Engineer: The target is an aminoglycoside phosphotransferase domain-containing protein from Litorihabitans aurantiacus: MHPDLPGRDLPLHQLVGGPGLAAHLGRSIAALHELDTATVTDTGLPGYTGEECRTRLLAELDLMAQTGRVAPEVLRRWEEALEDVRAWRFRPTFVHGDLSPERVLSDRERVLAVTDFTSAHVGDPAADLAWLIAAAPEDALESVLESYAMHRAEGAGSMLLARAQLLSEMALGRWLLHGLRTGDSLVIDEAEAMLADLAIAVDEAAPIIG

The starting design is a 74-residue minibinder: MVFIFELPIDEAEKMAKKLSKKYHVQLIELDDGTALVAIAPKDDDDDDDDEDALRSLAAAYPIYLYLKKRRRRR

Folding the sequences together gives this model.
């Protein structure tokens, strides 16, 4: 009988850079994105091209704009990224689609398991990196991304980080839409506060696709 | 490391059969008409791939039980 638990939720906010867990996380996400898409799509998972991914995000952007609750400069920033069609000519990969610390079990050195593939699809690999941009310490994020690029057959791909930045920001818009759909005033207030903070930051920031 | 899918048994058997051509795979039937498909990626540069894969696959059911217990809260 083992005395140890089968791992712990990824300690995302305490992740340190270097060849340990951060590097192993990058390698693990790369391995996920290297899963054979033909084999997986035979099981009925949805698949999207880069253009289909872009079109779906444009539809979401329209819904966010219709709320009247997202600052114009934020909407313009996202629209500009979506209008640059060159960023959307990526090769689709297997994607987990809903990564979080609870779905990535680890020890001090290694990812042990990735679980809960209910959102899995073939699409934009940036979707599985966006959650790290918002929350991982900077040196850890650099280690994740370096290891990811080393372990992808095609490397990181053009514009991957820019799309991940866009997706991390648009997640706030999705949270707003969720609050409005459910009538949850606490969620709406939270989303609006985060979007207002983003609007302040955007006023001084470089474009996503620079 | 292991990717752990939970699927209806017929879909899980189909997935496991196809993925076993390229990956280390274990199928674990559950008593509710579903199964776990555990997949261990292969590392081209490591002579210990089979040992690591077996260790990872062996952890799939204990991890499933841990997550199931955590959801019950009591």
């Amino acid at each position: 009988m083992h005395p140890d638990l089968p791992g712990r939720d990824l300690p995302l906010h305490q992740l340190v850079g270097g060849p340990g867990l951060a590097a192993h996380l990058g390698r693990s996400i790369a391995a996920l994105h290297e899963l054979d898409t033909a084999t997986v799509t035979d099981t009925g998972l949805p698949g999207y091209t880069g253009e289909e991914c872009r079109t779906r995000l444009l539809a979401e952007l329209d819904l966010m704009a219709q709320t009247g609750r997202v600052a114009p400069e934020v909407l313009r920033r996202w629209e500009e990224a979506l209008e640059d069609v060159r960023a959307w000519r990526f090769r689709p990969t297997f994607v987990h689609g809903d990564l979080s610390p609870e779905r990535v079990l680890s020890d001090r050195e290694r990812v042990l398991a990735v679980t809960d593939f209910t959102s899995a699809h073939v699409g934009d690999p940036a979707a599985d990196l966006a959650w790290l941009i918002a929350a991982a310490p900077e040196d850890a994020l650099e280690s994740v991304l370096e290891s990811y690029a080393m372990h992808r057959a095609e490397g990181a791909g053009s514009m991957l980080l820019a799309r991940a930045q866009l997706l991390s920001e648009m997640a706030l818009g999705r949270w707003l839409l969720h609050g409005l759909r459910t009538g949850d005033s606490l969620v709406i207030d939270e989303a609006e506060a985060m979007l207002a903070d983003l609007a302040i930051a955007v006023d001084e920031a470089a474009p996503i696709i620079g | 490391m292991v990717f752990i899918f939970e699927l209806p048994i017929d879909e899980a058997e189909k997935m496991a059969k196809k993925l076993s051509k390229k990956y280390h795979v274990q199928l674990i039937e559950l008593d509710d008409g579903t199964a776990l498909v555990a997949i261990a990626p292969k590392d081209d540069d490591d002579d210990d791939d089979d040992e690591d894969a077996l260790r990872s696959l062996a952890a799939a059911y204990p991890i499933y039980l841990y997550l199931k217990k955590r959801r019950r809260r009591r």

How does it sit?

Analyst: Its first strand pairs with the backbone of target Leu112 and Val114, while binder Phe3 nestles among target Ala31, Leu32, Leu35, Val114 and Phe117. Its first helix lies against target Thr39 and Thr43, and its second reaches target Pro6, Asp9 and Thr115. All structures and outcomes here are computed predictions about the interface, not measurements.

Engineer: Is p.Val2Ile + p.Lys18Glu expected to increase the binder's affinity?

Analyst: Yes, an increase is expected, making this the reference for further substitutions. Binder Ile2 keeps the strand pairing, and binder Ala59 gains target Leu5. Yet binder Glu18 replaces a salt bridge to target Asp42 with neighbouring like charges, so the contacts explain the gain poorly.

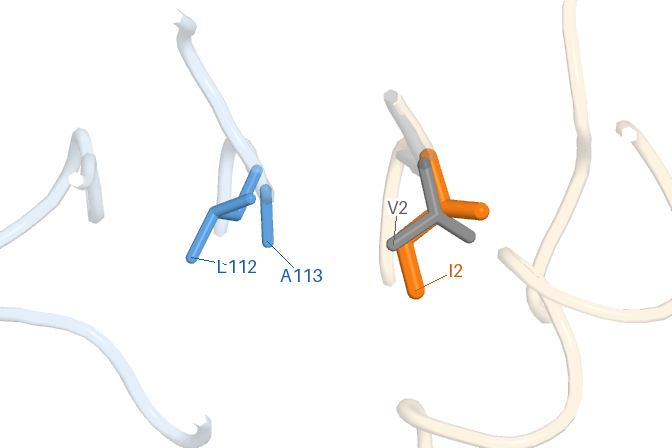
The p.Val2Ile substitution, old side chain gray and new orange, with target Leu112 and Ala113 in blue. Each close-up shows one of several predicted models, with close polar atoms joined by dashes; the description keeps to bonds found in a majority of the models.

Engineer: Would swapping the reference for p.Lys14Met + p.Met15Leu improve our hit?

Analyst: No, the predicted change is lateral, so the reference stays. Binder position 14 trades a hydrogen bond to target Asp42's backbone for contact with target Thr43, which binder position 15 still touches.

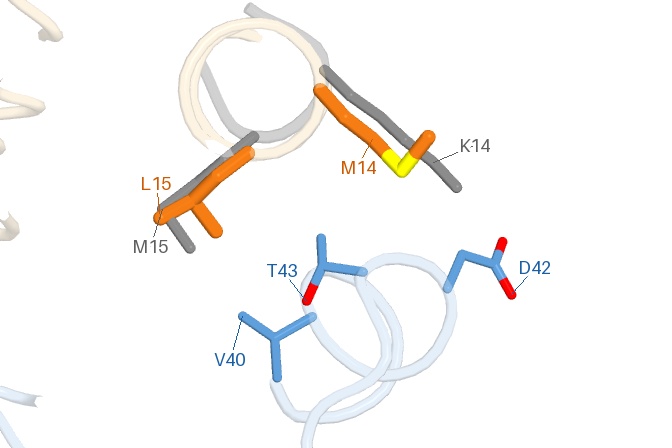
p.Lys14Met + p.Met15Leu with target Val40, Asp42 and Thr43.

Engineer: Is p.Phe5Leu + p.Glu6Leu + p.Met15Leu + p.His24Asn bad news for binding?

Analyst: Yes, predicted binding suffers greatly, and no reliable pose emerges. Removing binder Phe5's ring from target Phe94 and Phe117 may contribute, but this round cannot separate the substitutions.

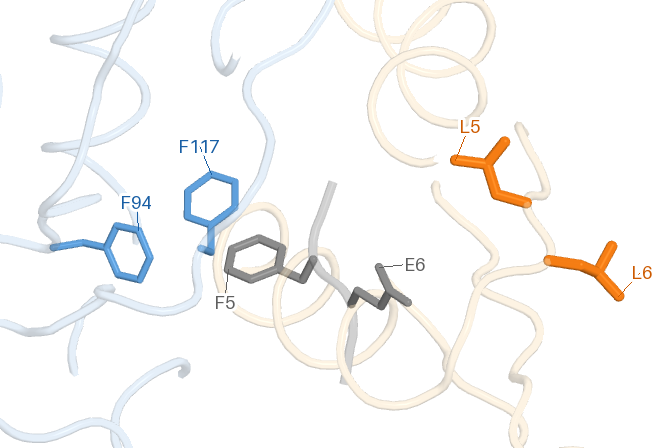
p.Phe5Leu + p.Glu6Leu laid onto the earlier pose, with target Phe94 and Phe117.

Engineer: After p.Ile4Ser + p.Met15Leu + p.Tyr23Phe + p.Asp43Glu, does the binder attach better?

Analyst: No, it is predicted to attach far less well, with no dependable placement. Binder Ile4 pairs with target Val114 and touches target Thr115. Small, polar serine might weaken that strand, though the other substitutions may matter too.

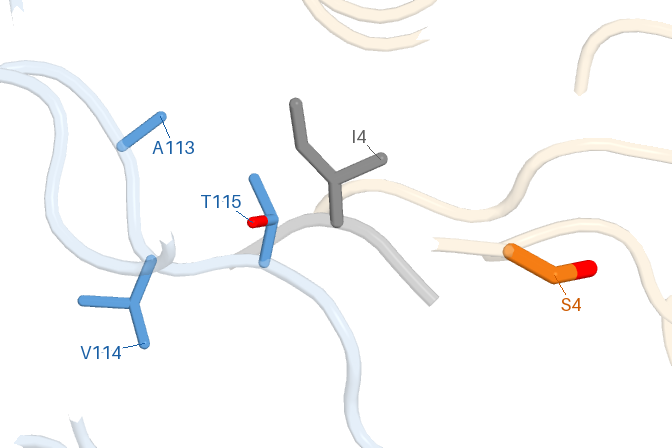
p.Ile4Ser laid onto the earlier pose, with target Ala113, Val114 and Thr115.

Engineer: Is p.Ile2Pro + p.Met15Thr + p.Ala59Met + p.Ile63Leu an improvement over the reference?

Analyst: No, it is a large predicted step backward, with an uncertain pose. Proline lacks an amide hydrogen, so binder Pro2 plausibly disrupts pairing with target Leu112 and Val114, although its effect is not isolated.

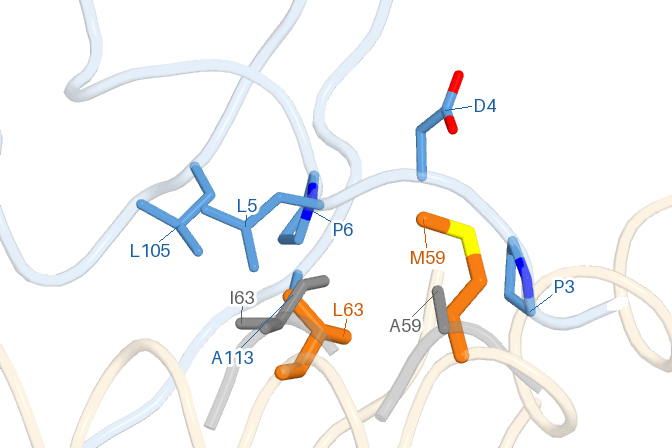
p.Ala59Met + p.Ile63Leu with target Leu5, Pro6, Leu105 and Ala113.

Engineer: Is p.Ile4Val + p.Phe5Ile + p.Tyr23Gln + p.Asp43Tyr expected to increase affinity?

Analyst: Yes, an increase is expected, and this becomes the reference. Binder Val4, Ile5 and Gln23 keep target Val114, Phe117 and Leu35 respectively, while shedding other contacts. Binder Tyr43 replaces a salt bridge to target Arg27 with packing against target Arg27 and Ala31. Its broad ring may outweigh the losses, but credit belongs to the whole set.

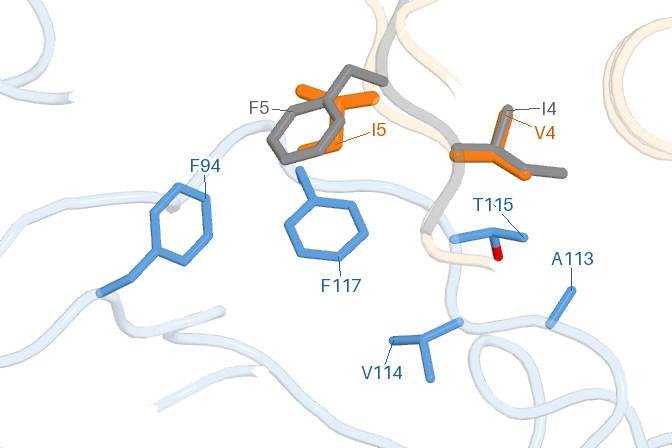
p.Ile4Val + p.Phe5Ile with target Phe94, Val114, Thr115 and Phe117.

Engineer: Would adopting p.Met1Phe + p.Leu19Gln improve our hit?

Analyst: No, a major setback is predicted. Binder Met1 fits against target His24, Ser28, Val111 and Leu112. The variant sits differently, with neither new residue in steady contact. A rigid ring may fit that site less readily than flexible methionine.

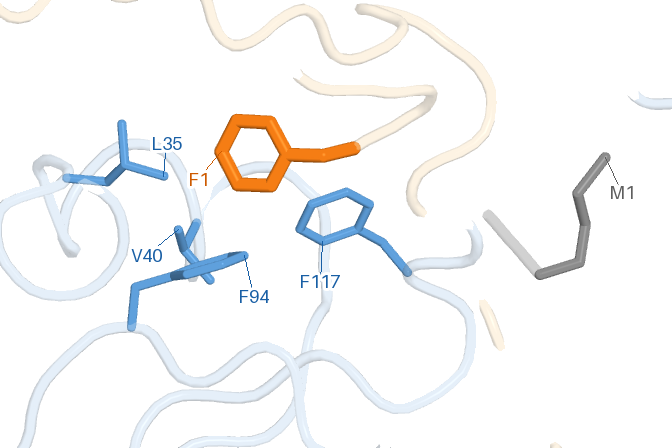
p.Met1Phe, the old binder laid onto the new pose, with target Leu35, Val40, Phe94 and Phe117.

Engineer: Is p.Phe3Glu + p.Tyr61Trp bad news for binding?

Analyst: Yes, modelled binding suffers badly, leaving no trustworthy pose. Binder Tyr61 has no stable target contact, so the likelier cause is putting a charge into binder Phe3's hydrophobic site.

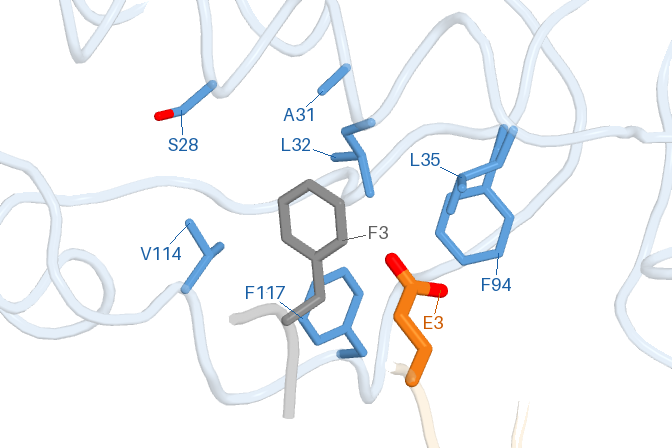
p.Phe3Glu laid onto the earlier pose, with target Ala31, Leu32, Leu35, Val114 and Phe117.

Engineer: After p.Gln23Leu + p.Leu67Met, does the binder attach better?

Analyst: No, it is predicted to attach less well. Binder Leu23 only grazes target Leu35, where glutamine packs, and binder Met67 keeps target Thr115. Neither clearly explains the decline.

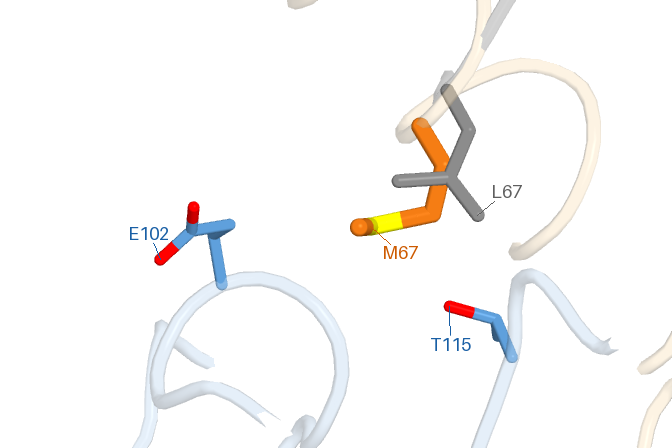
p.Leu67Met with target Glu102 and Thr115.

Engineer: Is p.Glu18Ile + p.Asp46Glu + p.Ile63Val + p.Arg70Lys an improvement?

Analyst: No, it is predicted to be on par, and is not kept. Binder Ile18 retains target Thr39, and binder Lys70 preserves the salt bridge to target Asp9. Binder Val63 exchanges target Pro6 for target Ala113, while binder Glu46 gains a bridge to target Arg27.

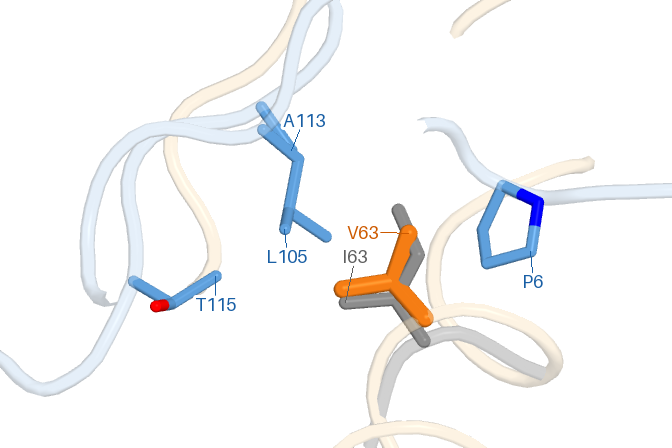
p.Ile63Val with target Pro6, Leu105, Ala113 and Thr115.

Engineer: Is p.Val4Ala + p.Leu7Glu + p.Gln23His + p.Tyr66Trp expected to increase affinity?

Analyst: No, a large decrease is expected. The contacts persist and do not explain it. Binder Ala4 and Glu7 might destabilize the first strand, since both favor strands less than the residues they replace.

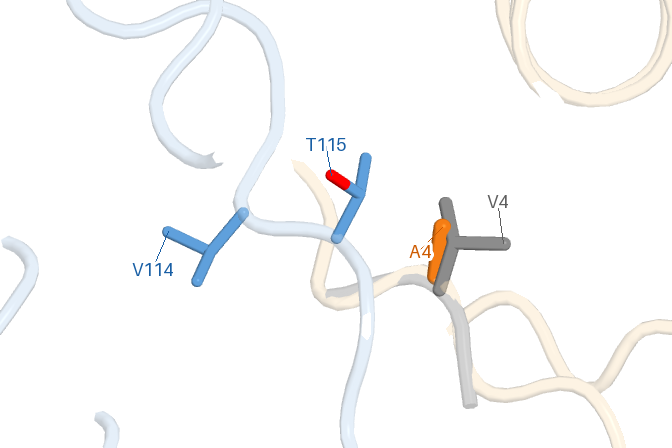
p.Val4Ala with target Val114 and Thr115.

Engineer: Would switching to p.Leu67Glu + p.Arg70Glu improve our hit?

Analyst: No, a severe setback is predicted. Binder position 67 loses target Thr115, binder position 70 loses target Asp9 and Glu102, and the pose shifts. These acidic target residues probably repel the new carboxylates.

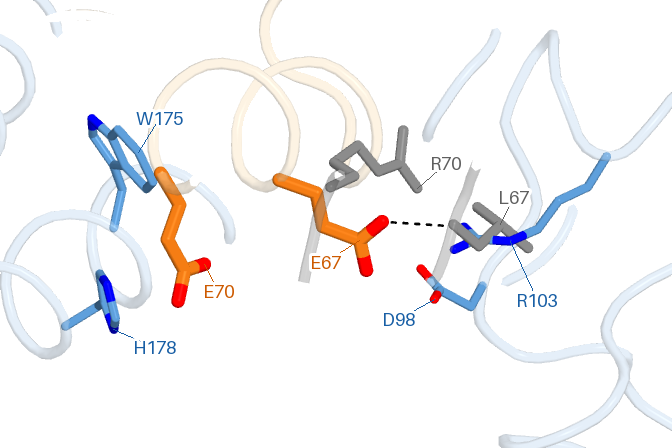
p.Leu67Glu + p.Arg70Glu, the old binder laid onto the new pose, with target Asp98, Arg103, Trp175 and His178.

Engineer: Is p.Met15Phe + p.Ile63Thr + p.Tyr66His + p.Leu67Glu bad news?

Analyst: Yes, predicted binding falls sharply. Binder Phe15 adds target Thr39 and Val40, but the pose shifts and the substituted second-helix residues leave target Pro6, Leu105 and Thr115. That helix face appears to need hydrophobic side chains.

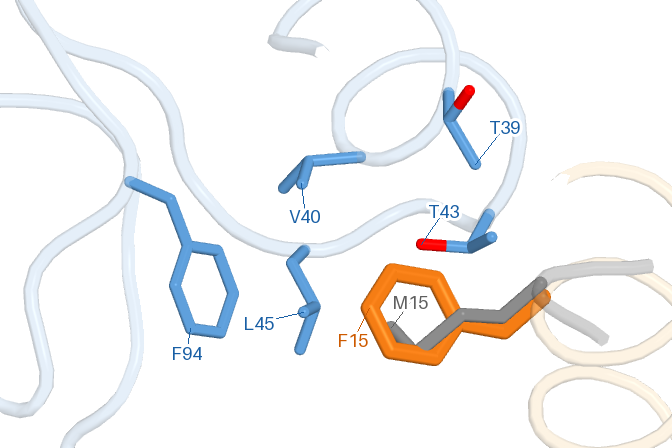
p.Met15Phe with target Thr39, Val40, Thr43, Leu45 and Phe94.

Engineer: After p.Gln23Leu + p.Arg70Thr, does the binder attach better?

Analyst: No, weaker attachment is predicted. Short, neutral binder Thr70 loses the bridge to target Asp9 and the hydrogen bond to target Glu102's backbone. Binder Leu23 again only brushes target Leu35, so either substitution could contribute.

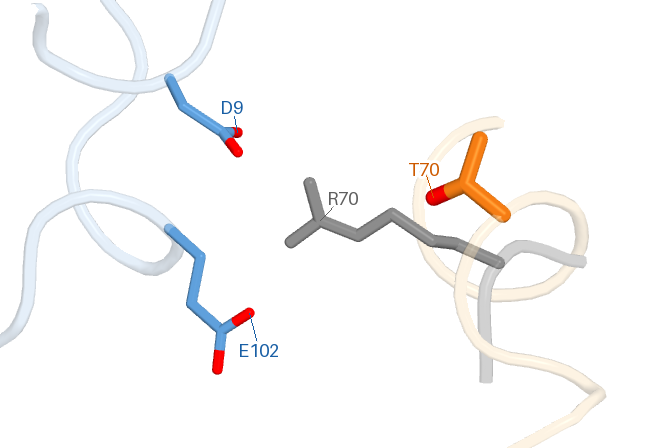
p.Arg70Thr with target Asp9 and Glu102.

Engineer: Is p.Phe3Asp + p.Ile39Arg + p.Asp45Glu + p.Tyr61Leu an improvement?

Analyst: No, it is a big computed step backward, without a credible pose. Binder Phe3 and Ile39 both rest against target Leu35, and burying charges there is probably costly.

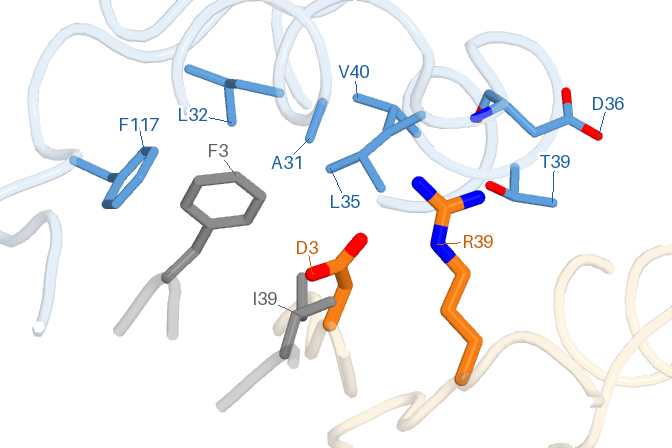
p.Phe3Asp + p.Ile39Arg laid onto the earlier pose, with target Ala31, Leu32, Leu35 and Phe117.

Engineer: Is p.Phe3Leu + p.Ile5Val expected to increase affinity?

Analyst: No, a steep decrease is expected, and the placement is unreliable. Both binder side chains stay hydrophobic but shrink, suggesting that the site around target Phe117 also needs enough bulk to fill it.

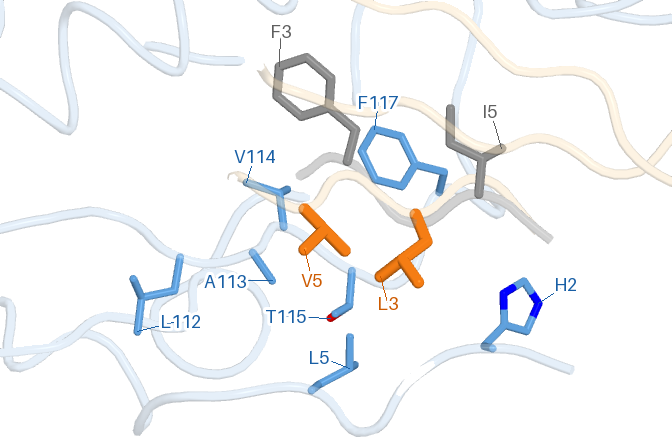
p.Phe3Leu + p.Ile5Val with target Leu112, Ala113, Val114, Thr115 and Phe117.

Engineer: Would adopting p.Val4His + p.Gln23Glu + p.Tyr43Lys + p.Ala58Gln improve our hit?

Analyst: No, a large setback is predicted. Binder His4 keeps the strand pairing, and binder Glu23 keeps target Leu35. Binder Lys43 loses target Ala31 and brings positive charge beside target Arg27, so repulsion may contribute.

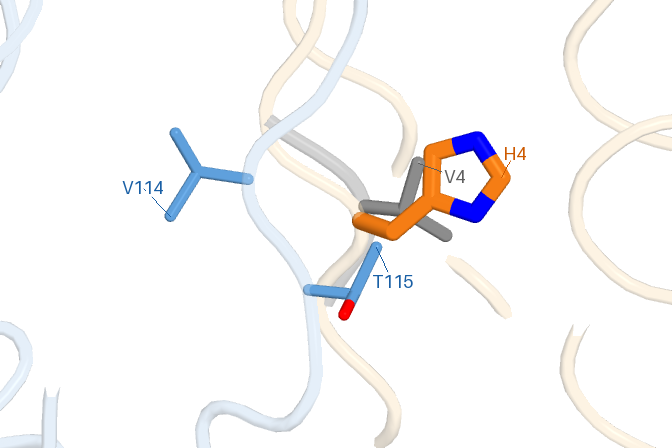
p.Val4His with target Val114 and Thr115.

Engineer: Is p.Gln23Asn + p.His24Tyr bad news for binding?

Analyst: No, the prediction is neutral, and the reference stays. Binder position 24 still lacks a steady contact. Binder Asn23 scarcely reaches target Leu35, so loosening that contact is not necessarily costly.

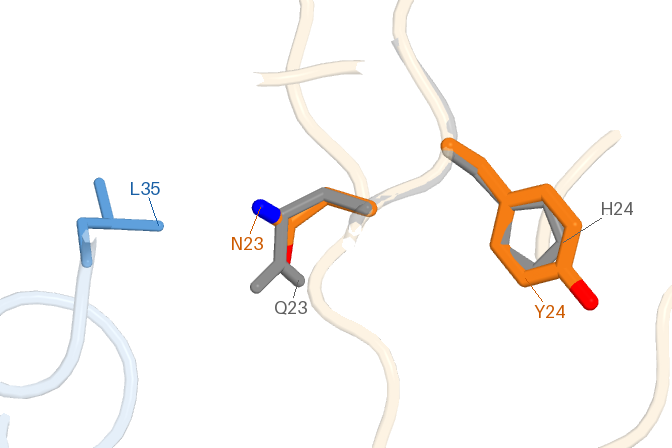
p.Gln23Asn + p.His24Tyr with target Leu35.

Engineer: Which design comes out best?

Analyst: The one carrying p.Val2Ile + p.Ile4Val + p.Phe5Ile + p.Lys18Glu + p.Tyr23Gln + p.Asp43Tyr, from rounds one and six. Its modelled interface is confident, and its predicted binding is far better than the starting design's: MIFVIELPIDEAEKMAKELSKKQHVQLIELDDGTALVAIAPKYDDDDDDDEDALRSLAAAYPIYLYLKKRRRRR

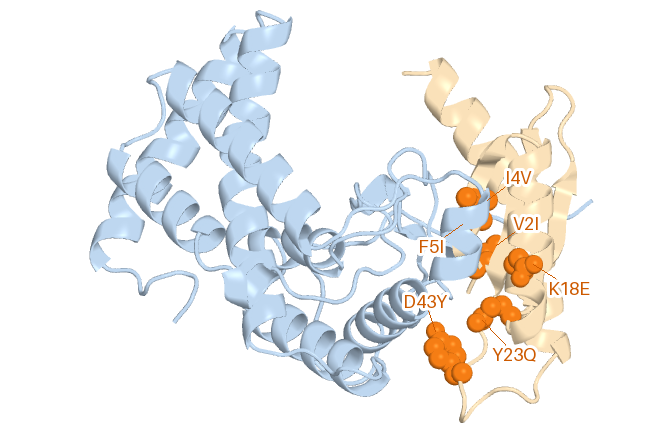
The final complex, target pale blue and binder pale orange, with side chains that differ from the start as orange spheres.

Engineer: What does this target want from a binder?

Analyst: The predictions favor a strand paired with target Leu112 and Val114, with beta-branched residues at binder positions 2 and 4. Binder Met1, Phe3 and Ile5 supply hydrophobic packing, and binder Tyr43 covers target Arg27 and Ala31. On the binder's second helix, they favor hydrophobic side chains at 63 and 67, and arginine or lysine at 70 facing target Asp9. Binder positions 14, 15 and 18 appear more tolerant.

In the binder, they disfavor proline at 2, charged or smaller side chains at 3, lysine at 43, and acids at 67 or 70. Because every round combines substitutions, each preference remains an inference.